The binder covered a surface formed by helices and neighbouring loops on the barstar (barnase inhibitor) domain-containing protein from Candidatus Accumulibacter. Predicted structures of the complex were the basis for judging every effect on binding, so structures and outcomes alike were computed rather than measured.

Target sequence: MSLRPLQTLLEDSGQAGIYHLPGSGRATVRRAAEAGGLACFEVNVADTDRMDLVLATLGRGLDFPEWYGNNLDALKDCLTDFSWCEAAGYVLIISHAEALQAADPAAFKALNEVFGAAIAEWRSQDFPLWVFYDLRSDGLATLPTLA

The starting design, a minibinder of 78 residues: SYRERERKIKKKILEILYKGLEKEDKEFVKEVSKNGKLAFFIHKSTKDEDEEIRERAKNVRELMRELAIKILEEEEEQ

The binder's third helix lay against the target's loop residues G37, A87, A88, D126 and F127. Its fourth helix ran along the target's helical residues L3, R4, Q7, T8, R31 and A35. Each candidate carried one or more replacements in the binder and was compared with the incumbent, the best design up to that point.

## Candidate 1

Against the starting design, A to L at position 39, L to M at position 72 and E to W at position 76 were predicted to be far worse. Binder A39 had rested on target G37, L72 on target L3 and R31, and E76 had formed a salt bridge with R31. The candidate could not be placed reliably on the target. Added bulk and the loss of an acid were both plausible causes, but could not be separated.

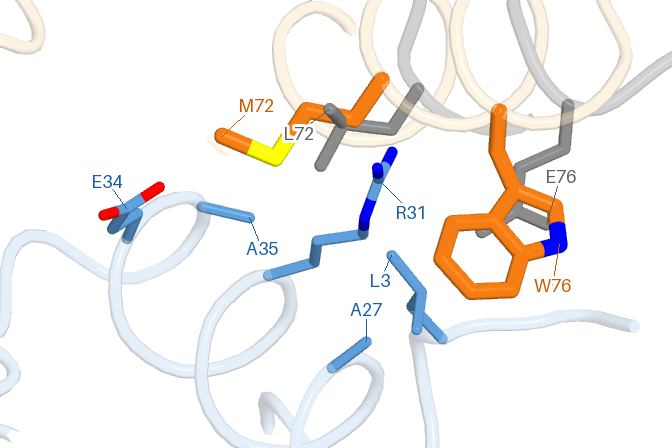
L to M at position 72 and E to W at position 76 near target L3, R31, E34 and A35, with old side chains in gray, new ones in orange and target residues in blue. In every panel, a dashed line is a polar contact in that particular model; the discussion ignores those that don't recur across predictions.

## Candidate 2

For A to I at position 39, the predicted outcome was essentially no change in affinity. The binder shifted, and the larger, branched side chain met target A88 and F127 instead of G37. Binder H43 gained contact with target Q125 but lost A88 and its hydrogen bond to the D126 backbone, while binder K44 left F127. Gains and losses apparently cancelled, and the starting design stayed.

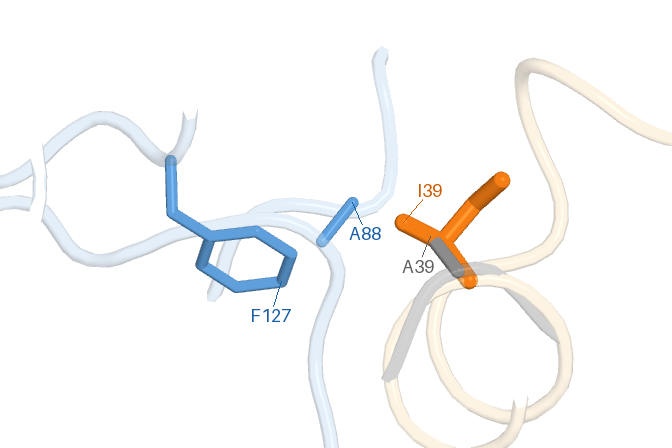
A to I at position 39 with target A88 and F127, the old binder laid onto the new pose.

## Candidate 3

With A to G at position 39 in place, predicted binding fell. The methyl group that had touched target G37 was gone, and no dependable binding arrangement emerged. Glycine offers no side chain for packing and tends to loosen a helix, either of which could have mattered in the third helix.

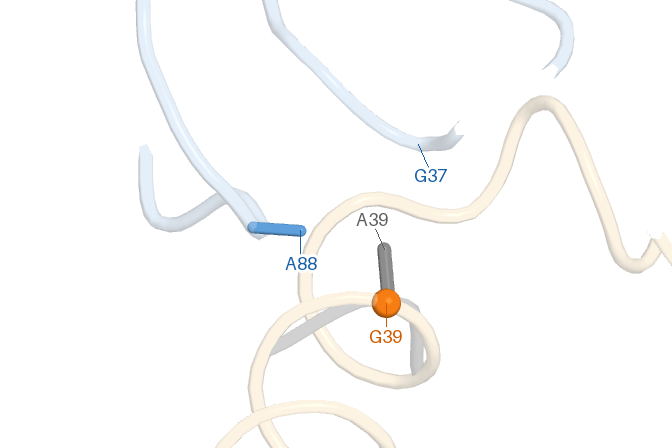
A to G at position 39 with target G37 and A88.

## Candidate 4

Once F to Y at position 40 was introduced, the design became a much tighter binder in the prediction. The tyrosine lay against target A87 and F127, just as the phenylalanine had, and on the fourth helix binder E73 gained a salt bridge with target R4. A hydroxyl may suit a ring at the edge of an exposed loop, but it formed no identified hydrogen bond, so the local contacts did not explain the size of the gain. This candidate became the incumbent.

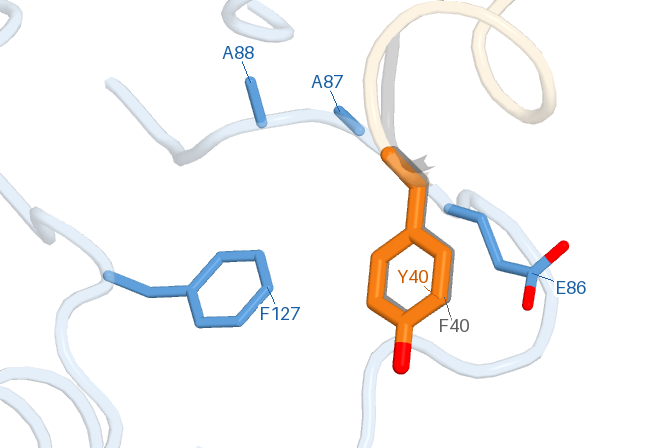
F to Y at position 40 with target E86, A87, A88 and F127.

## Candidate 5

Frankly, Y to F at position 40, L to E at position 72 and E to D at position 76 looked like a large step backward in predicted binding. The modelled complex was too uncertain to show new contacts. The candidate undid the favorable tyrosine, put a charge where leucine had touched target L3 and R31, and shortened the acid that had reached R31. The reversal probably contributed, though the share of each replacement was unknown.

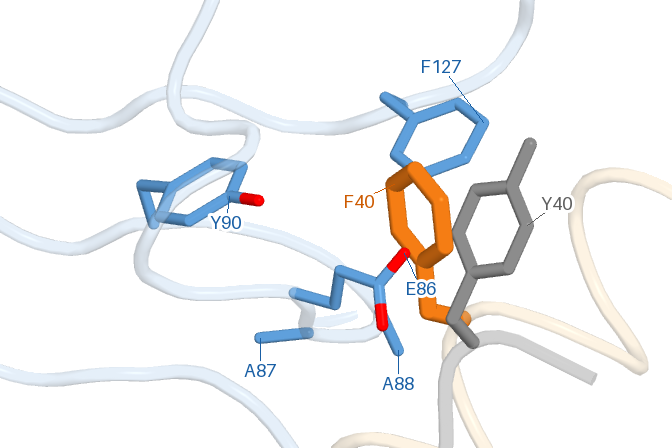
Y to F at position 40 with target E86, A87, A88, Y90 and F127.

## Candidate 6

Compared with the incumbent, K to R at position 47 and A to S at position 68 came out far worse in the prediction. The arginine met target Q125, whereas the lysine had lain against D126. The more polar serine failed to keep alanine's contact with target A35. Binder E66 and E73 also lost their salt bridges with target R4, suggesting that these modest chemical changes together had disturbed the seating of both helices.

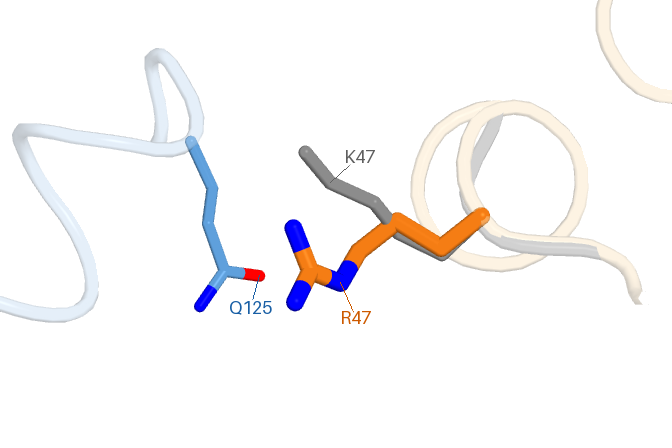
K to R at position 47 with target Q125, the old binder laid onto the new pose.

## Candidate 7

The pairing of H to Y at position 43 and R to K at position 65 gave a predicted loss of affinity. Like the histidine, the tyrosine touched target A88 and F127 and hydrogen-bonded to the D126 backbone. The lysine kept arginine's contact with target Q7 and its salt bridge with E11, and added packing against E11 and G36. Binder R61 also gained a salt bridge with E11. These contacts did not account for the loss.

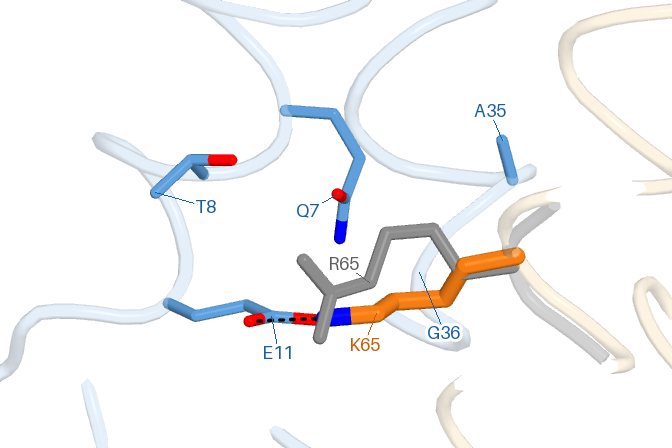
R to K at position 65 with target Q7, T8, E11, A35 and G36.

## Candidate 8

With M to F at position 64 and L to A at position 72, predicted binding rose. The methionine had made no lasting contact, whereas the phenylalanine lay on target A35 and G36, small residues that leave room for a flat ring. The alanine only grazed target L3 and R31, where leucine had packed. Binder E73 reached L3, and binder R65 traded its packing on target Q7 for a backbone hydrogen bond to it and packing on E11. The ring was a plausible source of the gain, but neither replacement was tested alone. Both were carried forward.

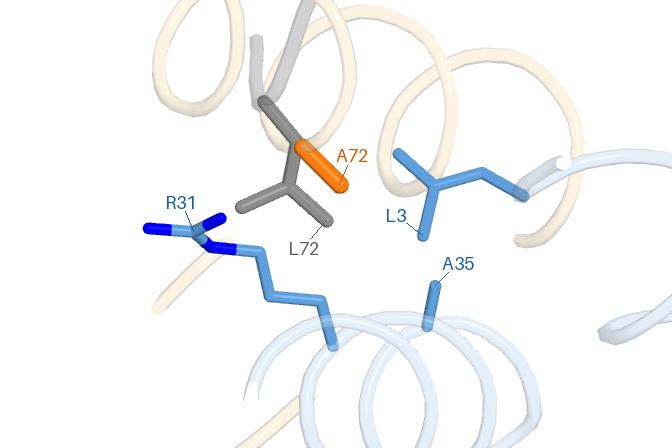
L to A at position 72 with target L3, R31 and A35.

## Candidate 9

Once A to S at position 39, F to N at position 64 and R to M at position 65 were introduced, the modelled binder became much weaker. The serine still touched target G37, but the asparagine only brushed A35, which the ring had covered along with G36. The uncharged methionine lay on target Q7 without arginine's salt bridge to E11. Binder K47 also lost its salt bridge with target D126, and binder I69 and E73 left Q7 and L3, respectively. Reduced packing and charge pairing offered a likely explanation.

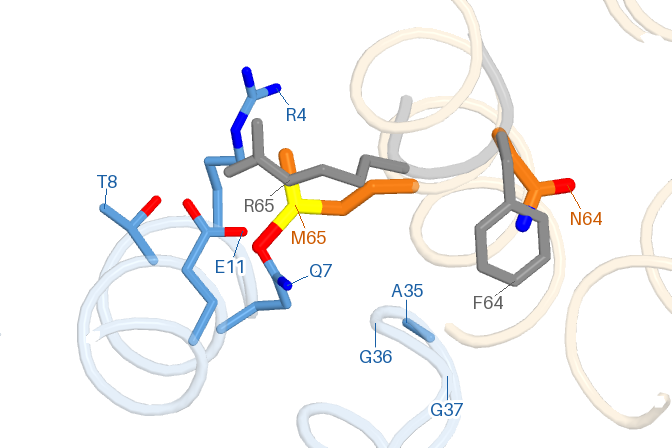
R to M at position 65 and F to N at position 64 with target R4, Q7, T8, E11, A35, G36 and G37.

## Candidate 10

In all honesty, F to Y at position 64 with E to Q at position 73 looked like a major setback for predicted affinity. The tyrosine kept target A35 and hydrogen-bonded to the E34 backbone, but left G36. The neutral glutamine lost the salt bridge and packing with target R4 and scarcely reached L3. Binder R65 lost its backbone hydrogen bond to target Q7, and binder E76 left L3. The new hydrogen bond apparently could not offset these losses.

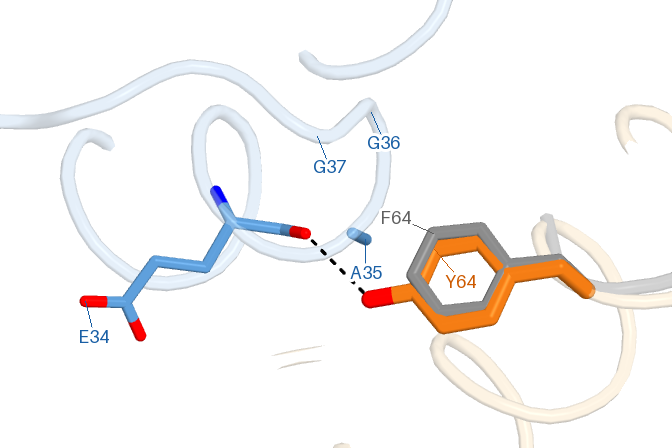
F to Y at position 64 with target E34, A35, G36 and G37.

## Candidate 11

Set against the incumbent, H to V at position 43, E to Q at position 66 and A to I at position 68 were computed to be far worse. No trustworthy complex was obtained. Valine could not supply histidine's side-chain hydrogen bond to the backbone of target D126, glutamine lacked the charge that had paired with target R4, and isoleucine may have crowded target A35. Any of these could have contributed.

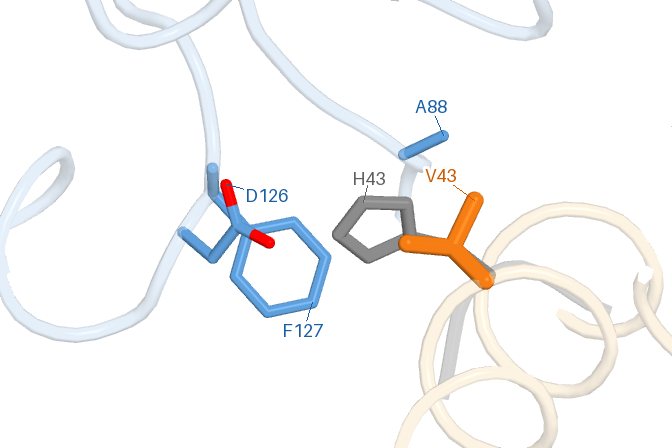
H to V at position 43 with target A88, D126 and F127.

## Candidate 12

For R to L at position 61, the prediction was a loss of affinity. Neither side chain on the fourth helix held a lasting contact with the target. Binder R65 gained a hydrogen bond to the backbone of target G36, while binder E76 lost one to target T28. The cause was unclear, although a hydrophobic side chain may have been poorly suited to a position with nothing on the target to pack against.

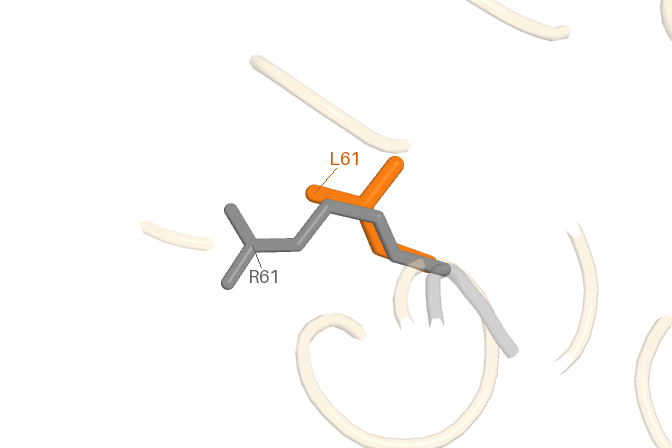
R to L at position 61, with no target residue close enough to be drawn.

## Candidate 13

With I to V at position 69, A to G at position 72 and E to Q at position 73 in place, predicted binding fell sharply. The binder's position on the target became uncertain. The candidate shortened the side chain that had spanned target L3, R4 and Q7, put a flexible glycine in the fourth helix, and removed an acid that had paired with R4. Together these probably weakened that helix's hold.

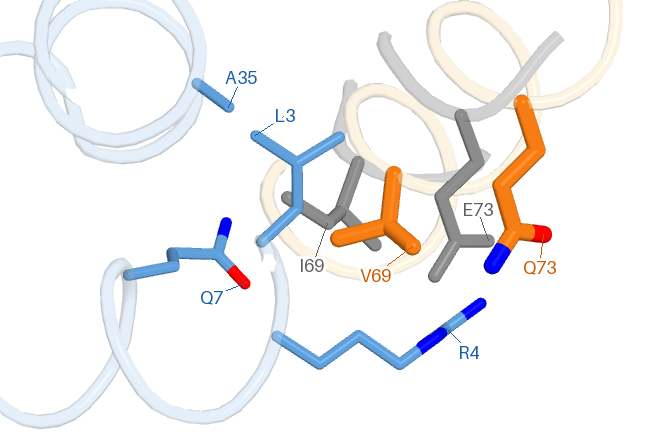
I to V at position 69 and E to Q at position 73 with target L3, R4, Q7 and A35, the variant laid onto the earlier design's pose.

## Candidate 14

After H to Y at position 43, F to Q at position 64 and E to W at position 73 were introduced, the design was expected to bind far more weakly. The model settled on no reliable arrangement. Tyrosine had preserved the contacts of position 43 in candidate 7, so suspicion fell more on losing the ring over target A35 and G36 and the acid beside R4, though none was isolated.

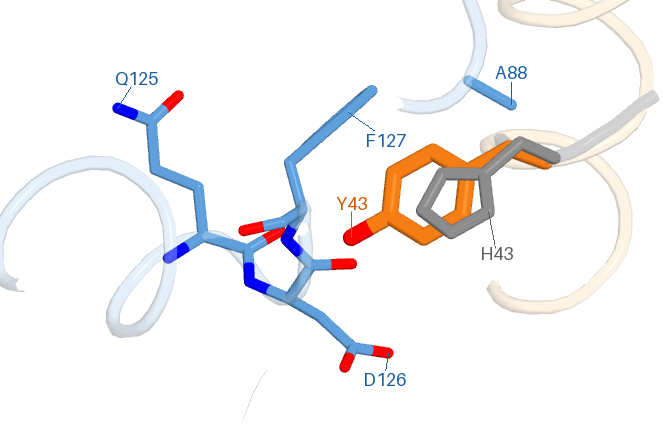
H to Y at position 43 with target A88, Q125, D126 and F127, the variant laid onto the earlier design's pose.

## Candidate 15

Candidly, R to K at position 65 and E to K at position 66 looked like a long step backward in the prediction. New contacts could not be assigned with confidence. Lysine at position 65 had still paired with target E11 in candidate 7. The charge reversal at position 66 was therefore the likelier cause, since it put a positive group where an acid had paired with target R4.

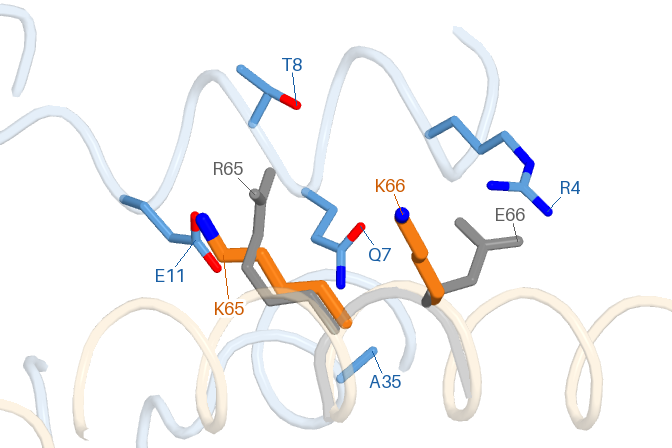
R to K at position 65 and E to K at position 66 with target R4, Q7, T8, E11 and A35, the variant laid onto the earlier design's pose.

## Candidate 16

Relative to the incumbent, L to F at position 21, V to T at position 60 and R to E at position 61 were predicted to be better. None of the old side chains had held a lasting target contact, and of the new ones only the glutamate grazed target A88. Binder S33 and R65 gained hydrogen bonds to the backbone of target E34 and G36, respectively. Binder F64 moved from target A35 and G36 to G37, and binder K44 left F127. The benefit seemed indirect, perhaps a small adjustment of the helices, and could not be assigned to one replacement. All three were carried forward.

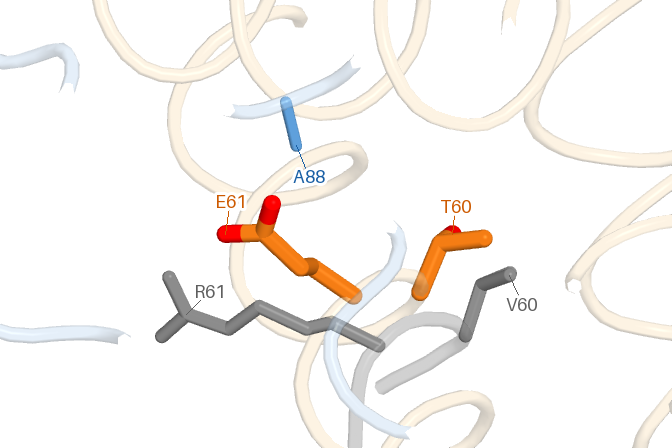
R to E at position 61 and V to T at position 60 with target A88.

## Candidate 17

For Y to E at position 40, the predicted outcome was a large loss of affinity. The tyrosine had lain against target E86, A87 and F127, and without it no credible placement was found. Glutamate removed the aromatic surface and brought a negative charge near E86, probably a poor match on both grounds.

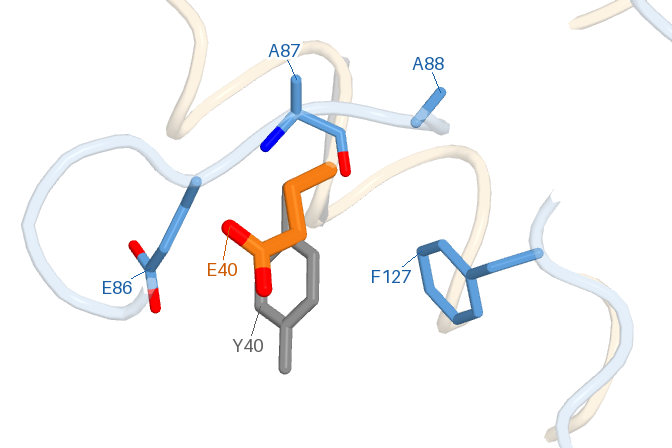
Y to E at position 40 with target E86, A87, A88 and F127, the variant laid onto the earlier design's pose.

## The final design and the target's preferences

Candidate 16 was the best design overall, with a confidently modelled interface and far better predicted binding than the start. It combined binder Y40 from candidate 4, F64 and A72 from candidate 8, and its own F21, T60 and E61.

Final sequence: SYRERERKIKKKILEILYKGFEKEDKEFVKEVSKNGKLAYFIHKSTKDEDEEIRERAKNTEELFRELAIKIAEEEEEQ

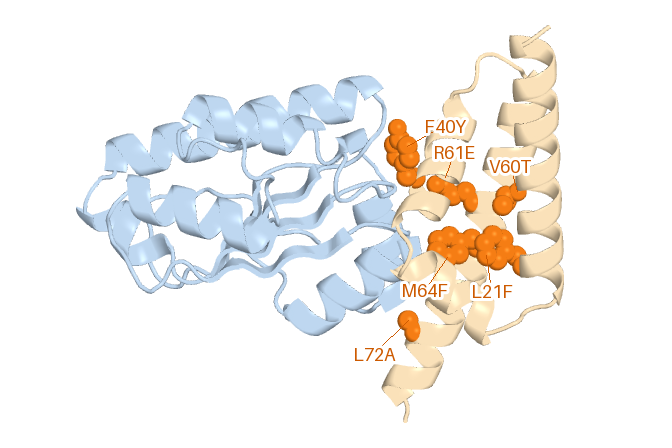
The whole final complex, with the target in pale blue, the binder in pale orange and the side chains that differ from the start as orange spheres.

On the binder's third helix, the predictions favored an aromatic ring at position 40 against target E86, A87 and F127. Single replacements supported this, with tyrosine well ahead of both phenylalanine and glutamate. Alanine suited position 39 beside target G37, where isoleucine was tolerated and glycine was not. Binder H43 and K47 held target D126 through a hydrogen bond to its backbone and a salt bridge.

On the fourth helix, the evidence came mostly from combined replacements and was less certain. The predictions favored phenylalanine at position 64 over the target's A35 to G37 stretch, arginine at position 65 facing target E11, and acids at positions 66 and 73 facing target R4. They also favored alanine at position 68 against target A35 and isoleucine at position 69 across target L3, R4 and Q7, while position 72 could be as small as alanine. The changes they argued against were removing either aromatic ring, neutralizing or reversing the charges that paired with the target, putting glycine in the contacting helices, and placing leucine at position 61.